The target is MmpS5, from Mycobacteriaceae.

Target sequence: GPLGSDDPEPFDPKVVTYEIFGTPGAVVDINYLDLDARTQRVNDVTLPWSITLSTTAPSALAHIVAQGNADHIGCRIIVDGELRVESVSTGVNAQTYCIEKSA

Starting antibody Fv, with each chain numbered sequentially: VH: QVQLQESGPGLVKPSETLSLTCAVSGYSISSFKHAGWIRQPPGKGLEWIGSIFDLGVTLYNPSLKSRVTISVDTSKNQFSLKLSSVTAADTAVYYCAGSRGVDMIFENWGQGTLVTVSS VL: QSVLTQPPSVSAAPGQKVTISCSGSSSNIGRYDVSWYQQLPGTAPKLLIYDDNKRPSGIPDRFSGSKSGTSATLGITGLQTGDEADYYCGTDDSSNPLVFGGGTKLEIK

Here is the predicted structure of the unmutated complex.
């Protein structure tokens, strides 16, 4: 029967989007944490790049670093549609780093 | 018990490359989320040089980035620092250090090694 | 010059308490967690406090950290002669992934 709503209210899913942007067409390497705090590596990606992750956990640690042949590179961490962190750097083989401990 | 040990020449001539190795024992270097180098000129404070994250991506202090390379050799359980075009201002105790978390903090430190830049 | 400002020295008698300040800005302490390191004479730094106020295993609870606005404070109670050391704060900055304060020498008199 239609009894599924008696359970405790579920957590709203936590949605985290990582974005890496910068020099159009630059090729970079990326390390990011998934929402189980495991490191994921993506090599030789062309900017711009993004990934969206979700979890039922009430919070998560979000972290991303990127570096490559860009003359400017930036990162964003977006949590449940809200921009939480943005960083931009410039220079030869630029690097970027973003962390949000309360995702 | 994790131990980190710096090694390399204690004296480097101006304009040359400072090269140090950090040997990690009691622990696999792959268990660190990042590892890096911090220096301290005699009688002065700490300056972060740079870090390498567990799959090879590096972050460097922007003031040093053009002269710094950090690399890892997992088969030897070691990571290294090269700092090019040194001057007397690069004279310092150099520490290697590591962290099991992604935060820019360091739980495990080597004992430090003095490198003097002098003609 | 360091972007994080610490007093050059503080002093207190054994058994007393002391605080060490670290003043920054909205681009560092105001946005990012603060860590503290102890450096005993002739030794490497040791992590005392992370995430503003948490202690690694093995650090006694007489060491505490706090943050308000763009300033952080290390507190040490029950001072012992073995606490005589240099103390450094550290945090992210919007222009540098890790910056340290200039250090504070604690003297026990």
């Amino acid at each position: 029967g239609p009894l599924g709503s008696d359970d405790p209210e579920p957590f709203d899913p936590k949605v985290v989007t990582y974005e890496i942007f910068g020099t159009p067409g630059a090729v970079v390497d990326i390390n990011y944490l998934d929402l189980d705090a495991r490191t994921q590596r993506v090599n030789d990606v062309t900017l711009p790049w993004s990934i969206t992750l979700s979890t039922t956990a009430p919070s998560a640690l979000a972290h991303i670093v990127a570096q490559g042949n860009a003359d400017h590179i930036g990162c964003r961490i977006i949590v449940d549609g809200e921009l939480r962190v943005e960083s931009v750097s410039t220079g030869v083989n630029a690097q970027t780093y973003c962390i949000e401990k309360s995702a | 018990q994790v131990q980190l040990q710096e090694s390399g020449p204690g004296l480097v001539k101006p304009s040359e490359t400072l090269s140090l190795t950090c040997a990690v024992s009691g622990y696999s270097i792959s268990s660190f989320k990042h590892a890096g180098w911090i220096r301290q000129p005699p009688g002065k404070g700490l300056e972060w040089i740079g870090s390498i994250f567990d799959l090879g991506v590096t972050l460097y202090n922007p003031s040093l980035k053009s002269r710094v390379t950090i690399s890892v050799d997992t088969s030897k359980n070691q990571f290294s620092l090269k700092l090019s075009s040194v001057t007397a201002a690069d004279t310092a105790v150099y520490y290697c250090a590591g962290s099991r978390g992604v935060d820019m903090i360091f739980e495990n430190w080597g004992q430090g090694t003095l490198v003097t830049v002098s003609s | 010059q360091s972007v994080l400002t610490q007093p050059p020295s503080v002093s207190a008698a054994p058994g007393q308490k002391v605080t060490i300040s670290c003043s920054g800005s909205s681009s560092n302490i105001g946005r990012y967690d603060v860590s503290w390191y102890q450096q005993l004479p002739g030794t490497a730094p040791k992590l005392l406090i992370y995430d503003d106020n948490k202690r690694p295993s093995g650090i006694p609870d007489r060491f505490s950290g706090s943050k308000s606005g763009t300033s952080a404070t290390l507190g040490i109670t029950g001072l012992q002669t073995g606490d005589e050391a240099d103390y450094y704060c550290g945090t992210d900055d919007s222009s540098n992934p890790l910056v340290f304060g200039g250090g504070t020498k604690l003297e026990i008199k």

All the structures and binding effects described here come from prediction, and none has been measured.

Round 1 makes VH T58A, in CDR-H2, and the result outperforms the starting design in silico. Threonine and alanine both only graze target Q67 and Q95, so the local contacts do not explain the gain. Two hydrogen bonds to the target backbone appear elsewhere, from VH K33 to A37 and from VL R31 to E86, which may mean the Fv seats a little differently. This design becomes the reference, the best so far and the base for further mutations.

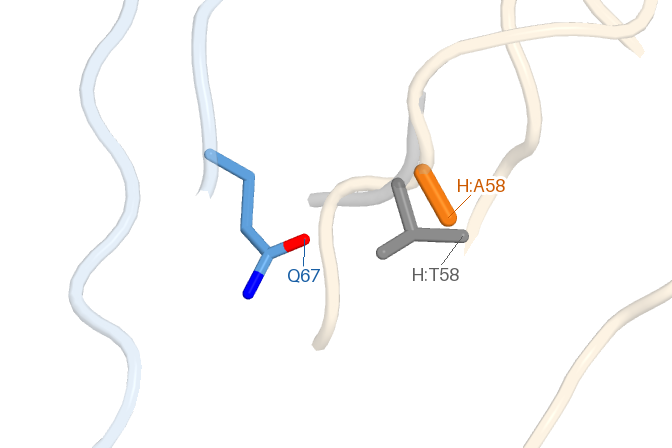
VH T58A is shown beside target Q67, with the old side chain in gray, the new one in orange and the target in blue. The close-ups each come from a single predicted structure, whose polar contacts are dashed; the description keeps to bonds found in a majority of the models.

Round 2 tries VH V102Y, in CDR-H3, which is expected to give a far weaker binder. The valine rests against target L33, L61 and H63. Tyrosine keeps those partners and adds a hydrogen bond to target T39, while VH M104 meets target Y97. However, VH K33 loses its bond to target A37, VH L59 leaves target V65, and VL D93 loses its backbone bond to target Y97. The ring probably fits only by displacing other parts of the interface.

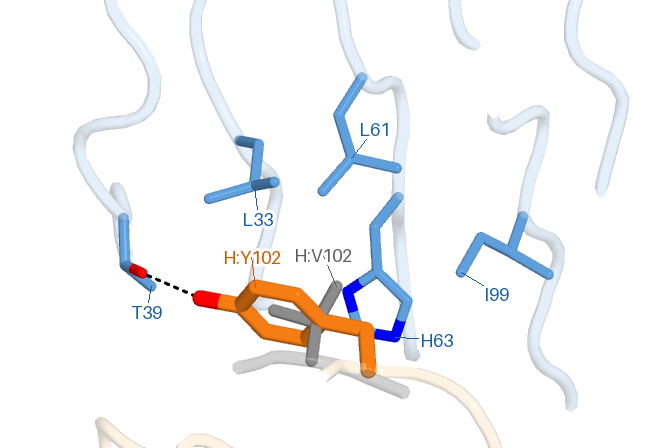
VH V102Y is shown among target L33, T39, L61, H63 and I99.

Round 3 combines VH K33H/F53L with VL D92I/D93E and is far inferior to the reference by the score. In CDR-H1, histidine makes neither of the lysine's hydrogen bonds to target A37 and T39. In CDR-H2, leucine only brushes target H63 and V65, where the phenyl ring lay, and a backbone bond to target N31 goes. In CDR-L3, VL I92 gains packing against target Y97 and I99, but VL E93 gives up the backbone bond to Y97. The VH losses plausibly outweigh the new packing, though no single mutation can be blamed.

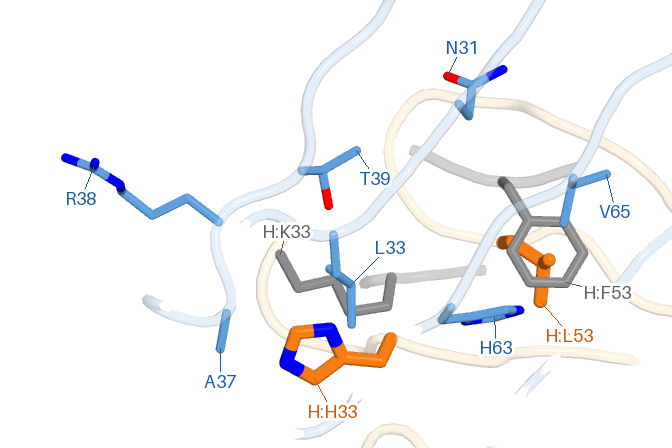
VH K33H/F53L is shown with target N31, L33, A37, T39, H63 and V65.

In round 4, VH V57I/V102G with VL P97I is far less likely to bind, by the model. The variant cannot be placed reliably on the target, so only the old contacts can be read. VH V57 nestles among target D29, I30, N31, V65 and A66, VH V102 covers the patch around target L61, and VL P97 lies against target Y97. Three packing sites change at once, and their effects cannot be separated.

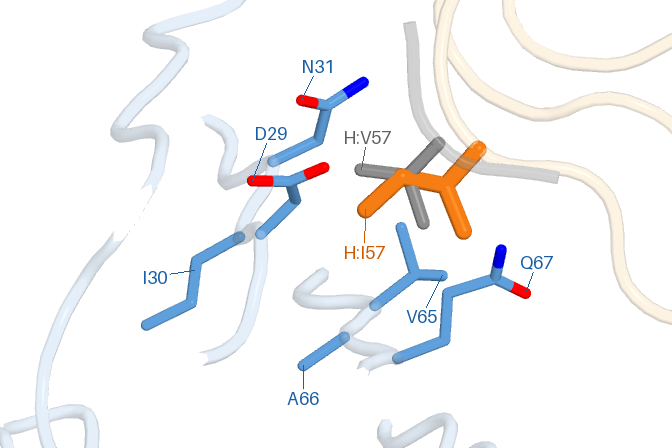
VH V57I is shown with target D29, I30, N31, V65, A66 and Q67.

Round 5 introduces VH K33V/D54L/D103E, which underperforms in silico. VH K33 and D54 both hydrogen-bond to target T39, and their aliphatic replacements, unable to pair with a hydroxyl, make no lasting contact. VH E103 preserves the salt bridge to target K101 and adds packing there and on I99. Losing the polar contacts around T39 seems the likelier cause.

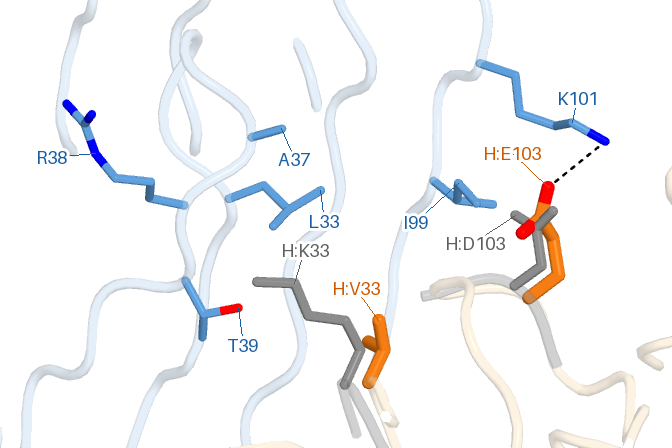
VH K33V/D103E is shown with target L33, A37, T39, I99 and K101.

Round 6 pairs VH D54T/Y60W with VL D33L, and a much weaker binder is expected. No dependable complex emerges. In the reference, VH D54 bonds to target T39, the backbone of VH Y60 bonds to target Q95, and VL D33 forms a salt bridge with target K101. Leucine cannot keep that bridge, but the altered partner for T39 or the bulk of tryptophan could matter too.

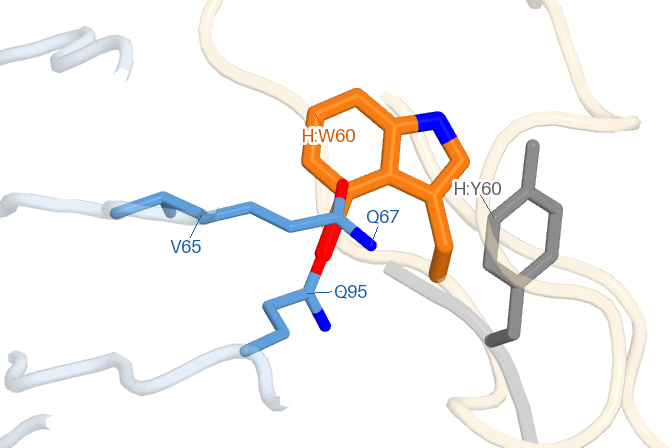
VH Y60W is shown near target V65, Q67 and Q95.

Round 7 tests VH L55D alone, and the design is far less likely to bind, by the model. The leucine bonds to target R41 through its backbone. An aspartate near an arginine might look attractive, yet the variant has no convincing binding mode, and so no contacts to explain the drop. Perhaps a second carboxylate beside VH D54 is costly to strip of water or distorts the CDR-H2 turn.

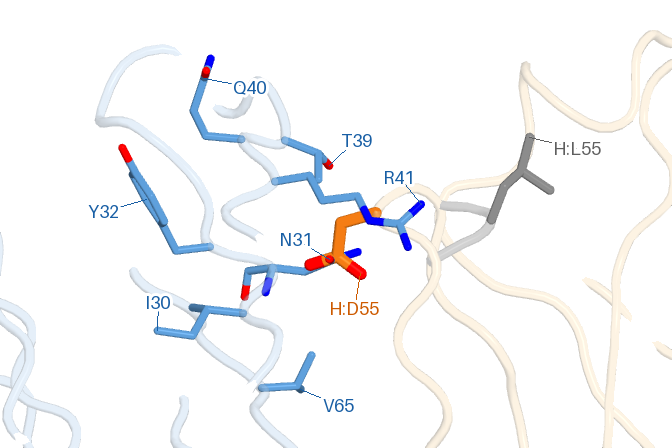
VH L55D, laid onto the pose of the reference, is shown with target N31, T39, Q40 and R41.

Round 8 brings in VH K33Y/L55G with VL S95T and is superior by the score. VH Y33 exchanges the lysine's bonds to target A37 and T39 for packing on target L33 and H63 and a hydrogen bond to H63. VH G55 keeps the backbone bond to target R41, and the backbones of VH G55, G56 and V57 now all bond to target N31. Glycine's small size and torsional freedom probably let the turn settle against that strand. VL T95 only skims target Y97. Meanwhile VH V102 trades target L33 for K101, and VL D93 loses its bond to Y97. The credit cannot be divided, and all three mutations pass into the new reference.

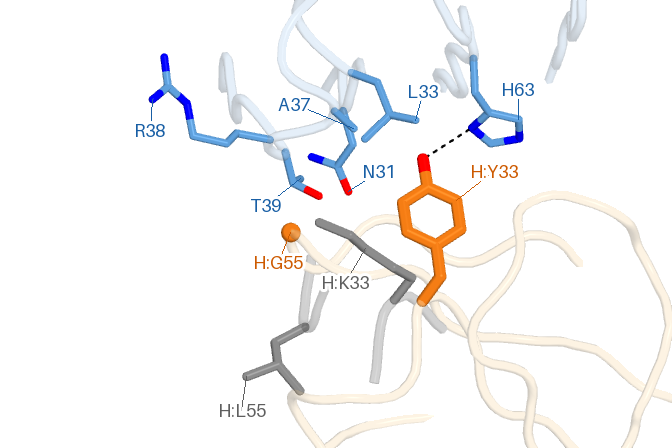
VH K33Y/L55G is shown with target N31, L33, A37, T39 and H63.

In round 9, VH V57T with VL N96D/P97L underperforms the new reference by a wide margin in silico. Threonine has nearly the shape of valine and adds a hydrogen bond to target N31, but of the valine's broad packing only the contact with target V65 survives. That suggests the site prefers a methyl to a hydroxyl. The VL mutations may also contribute: D96 makes no stable contact, and L97 packs against target Q95 instead of Y97, which it now holds by a backbone bond.

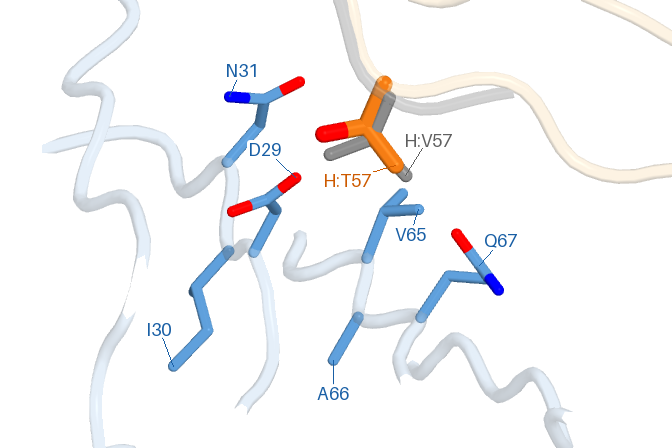
VH V57T is shown among target D29, I30, N31, V65 and A66.

Round 10 makes the single mutation VH V102S, and the variant is expected to be a far weaker binder. In this reference the valine touches target L61, H63, I99 and K101, whereas serine reaches only H63. Taken with the tyrosine of round 2, this points to a largely nonpolar site that needs filling but suits only a compact side chain.

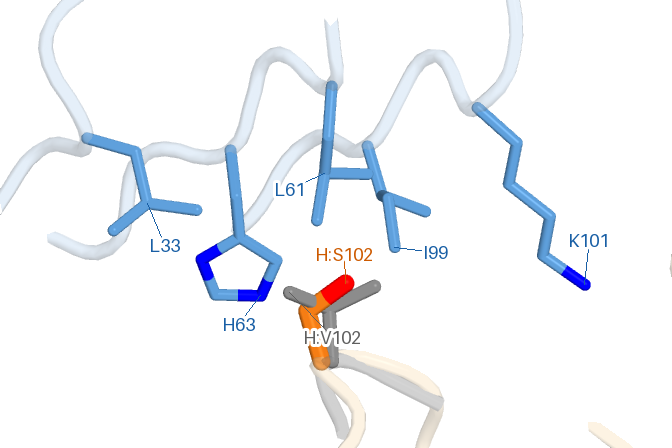
VH V102S is shown with target L33, L61, H63, I99 and K101.

Round 11 joins VH V57G to VL S94T/N96D/P97G, and the combination is greatly inferior by the score. Without a side chain, VH position 57 keeps only a glancing contact with target N31. The backbone bonds from VH G55 and G56 to N31 vanish too, as does the bond from VH D54 to target T39, so the valine may anchor the whole turn. In VL, T94 loses the serine's backbone bond to target Y97, D96 has no steady partner, and G97 makes a backbone bond to Y97 in place of proline's packing. Either loop could account for the fall.

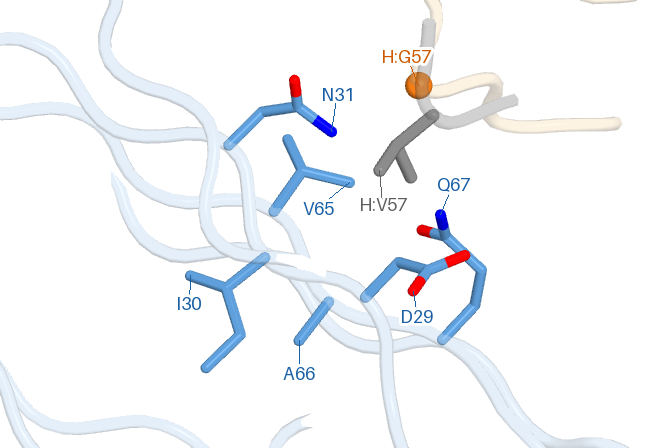
VH V57G is shown beside target D29, I30, N31, V65 and A66.

Round 12 combines VH A35L/G101S/D103E with VL D92M, and this design is expected to be a stronger binder. VH E103 keeps the aspartate's packing and salt bridge with target K101. VL M92 drops a hydrogen bond to target Y97 but still packs there, and methionine is a natural partner for an aromatic ring. VH positions 35 and 101 make no persistent target contact before or after, so any effect from them is presumably indirect. VH Y33 shifts from target H63 to a bond with the A37 backbone, VH V102 regains target L33 while leaving I99, and VL D93 recovers its backbone bond to Y97. No one change clearly explains the gain, and the reference now takes on all four mutations.

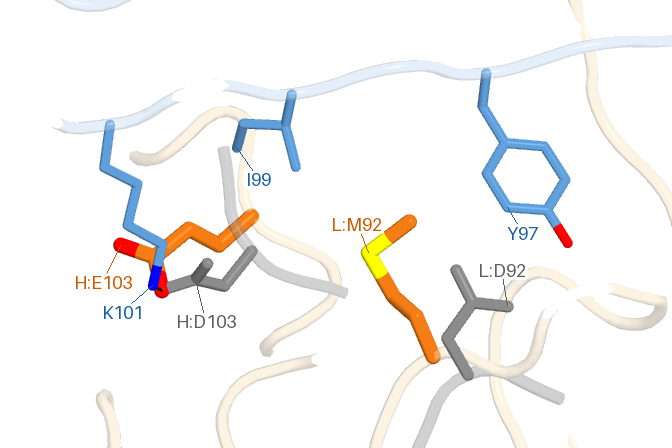
VH D103E and VL D92M are shown with target Y97, I99 and K101.

Round 13 tries VH V57I/R100K/E103D with VL P97I, which is less likely to bind, by the model. VH I57 retains most of the valine's contacts but not target A66. Nearby, VH G55 loses its bond to target N31 and VH L59 comes off target V65, as if the extra carbon lifted the loop. VL I97 lies against target Q95 rather than Y97. VH position 100 stays out of contact, and VH D103 still bridges to target K101. VH Y33 returns from target A37 to H63 and VH F53 reaches Y97, evidently without making up the difference.

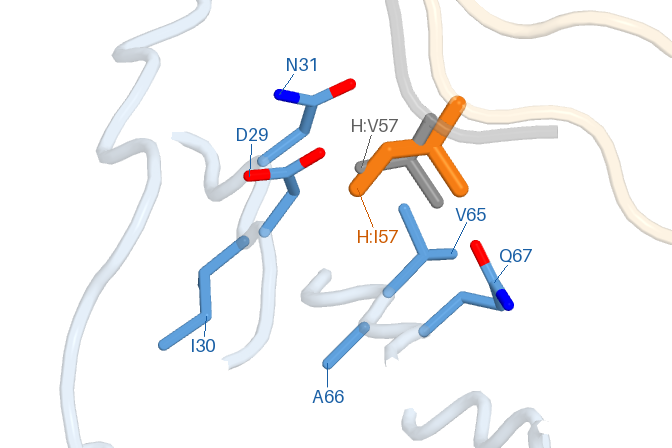
VH V57I is shown among target D29, I30, N31, V65, A66 and Q67.

In round 14, VH V57I/M104F with VL P97I underperforms the reference in silico. The isoleucines behave as in round 13, with VH I57 missing target A66 and VL I97 moving to target Q95. VH F104 packs against target Y97, where methionine had no steady contact, but VL D93 and N96 lose their backbone bonds to that residue, and VH L59 again leaves target V65. The shared isoleucine pair is the likely liability, though neither member is tested alone.

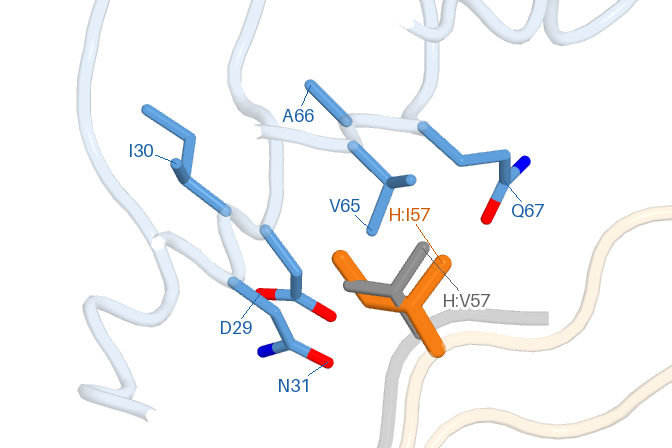
VH V57I is shown next to target D29, I30, N31, V65 and A66.

Round 15 makes VH G55T with VL R31N/D52N/P97I and is far inferior by the score. VH T55 bonds to target N31 and R41 and packs against both and T39. Around it, though, VH G56 loses its bond to N31, VH V57 gains R41 but leaves target D29, and VH Y33 comes off target L33, so a branched side chain may unsettle the turn. VL N31 lacks the arginine's bond to the target E86 backbone, VL I97 again swaps target Y97 for Q95, and VL position 52 remains out of contact. The cost could lie in either chain.

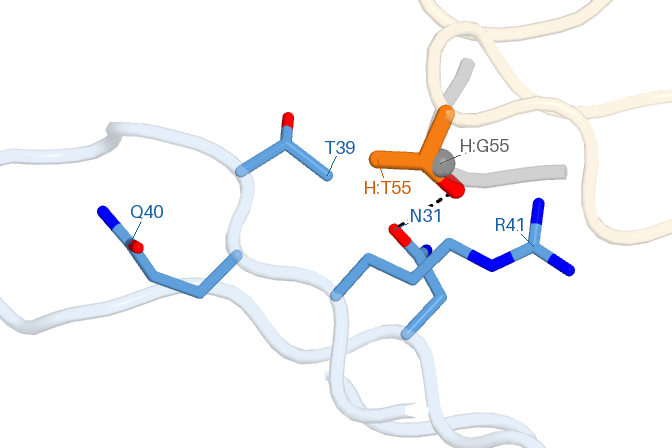
VH G55T is shown with target N31, T39, Q40 and R41.

The best design overall is that of round 12, carrying VH K33Y/A35L/L55G/T58A/G101S/D103E and VL D92M/S95T. Its interface is modelled with confidence, and it is expected to be a far stronger binder than the starting Fv.

Final sequence: VH: QVQLQESGPGLVKPSETLSLTCAVSGYSISSFYHLGWIRQPPGKGLEWIGSIFDGGVALYNPSLKSRVTISVDTSKNQFSLKLSSVTAADTAVYYCAGSRSVEMIFENWGQGTLVTVSS VL: QSVLTQPPSVSAAPGQKVTISCSGSSSNIGRYDVSWYQQLPGTAPKLLIYDDNKRPSGIPDRFSGSKSGTSATLGITGLQTGDEADYYCGTMDSTNPLVFGGGTKLEIK

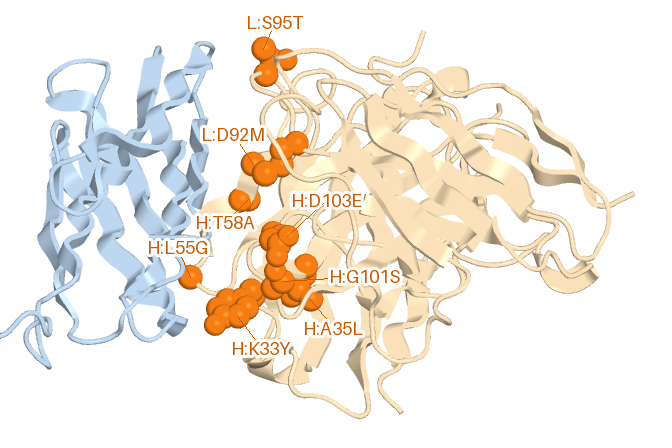
The whole final complex is shown with the target in pale blue, the binder in pale orange and the side chains that differ from the start as orange spheres.

Against MmpS5, the predictions favor a CDR-H2 that lies close along the target's strands. That means glycines at VH 55 and 56 for backbone bonds to target N31, and valine at VH 57 between target N31, V65 and A66. Around them, VH F53 covers target H63 and V65, VH D54 bonds to target T39, and VH L59, Y60 and K65 gather at target Q95. The patch of target L33, L61 and H63 prefers a compact hydrophobe, valine, at VH 102, with VH Y33 alongside. Target K101 is met by acidic side chains at VL 33, VL 51 and VH 103, where aspartate and glutamate both form the bridge. Target Y97 takes nonpolar packing from VL M92 and P97 and backbone bonds from CDR-L3, while VL R31 reaches the backbone of target E86.

The clearest things to avoid, each seen as a single mutation, are tyrosine or serine at VH 102 and aspartate at VH 55. Replacing VH D54, VH V57 or VL P97 also goes with weaker predicted binding every time, though always in combination with other mutations. In general, the predictions favor side chains sized to their sites that leave the backbone hydrogen bonds intact, and a new contact seldom pays when its neighbours lose theirs.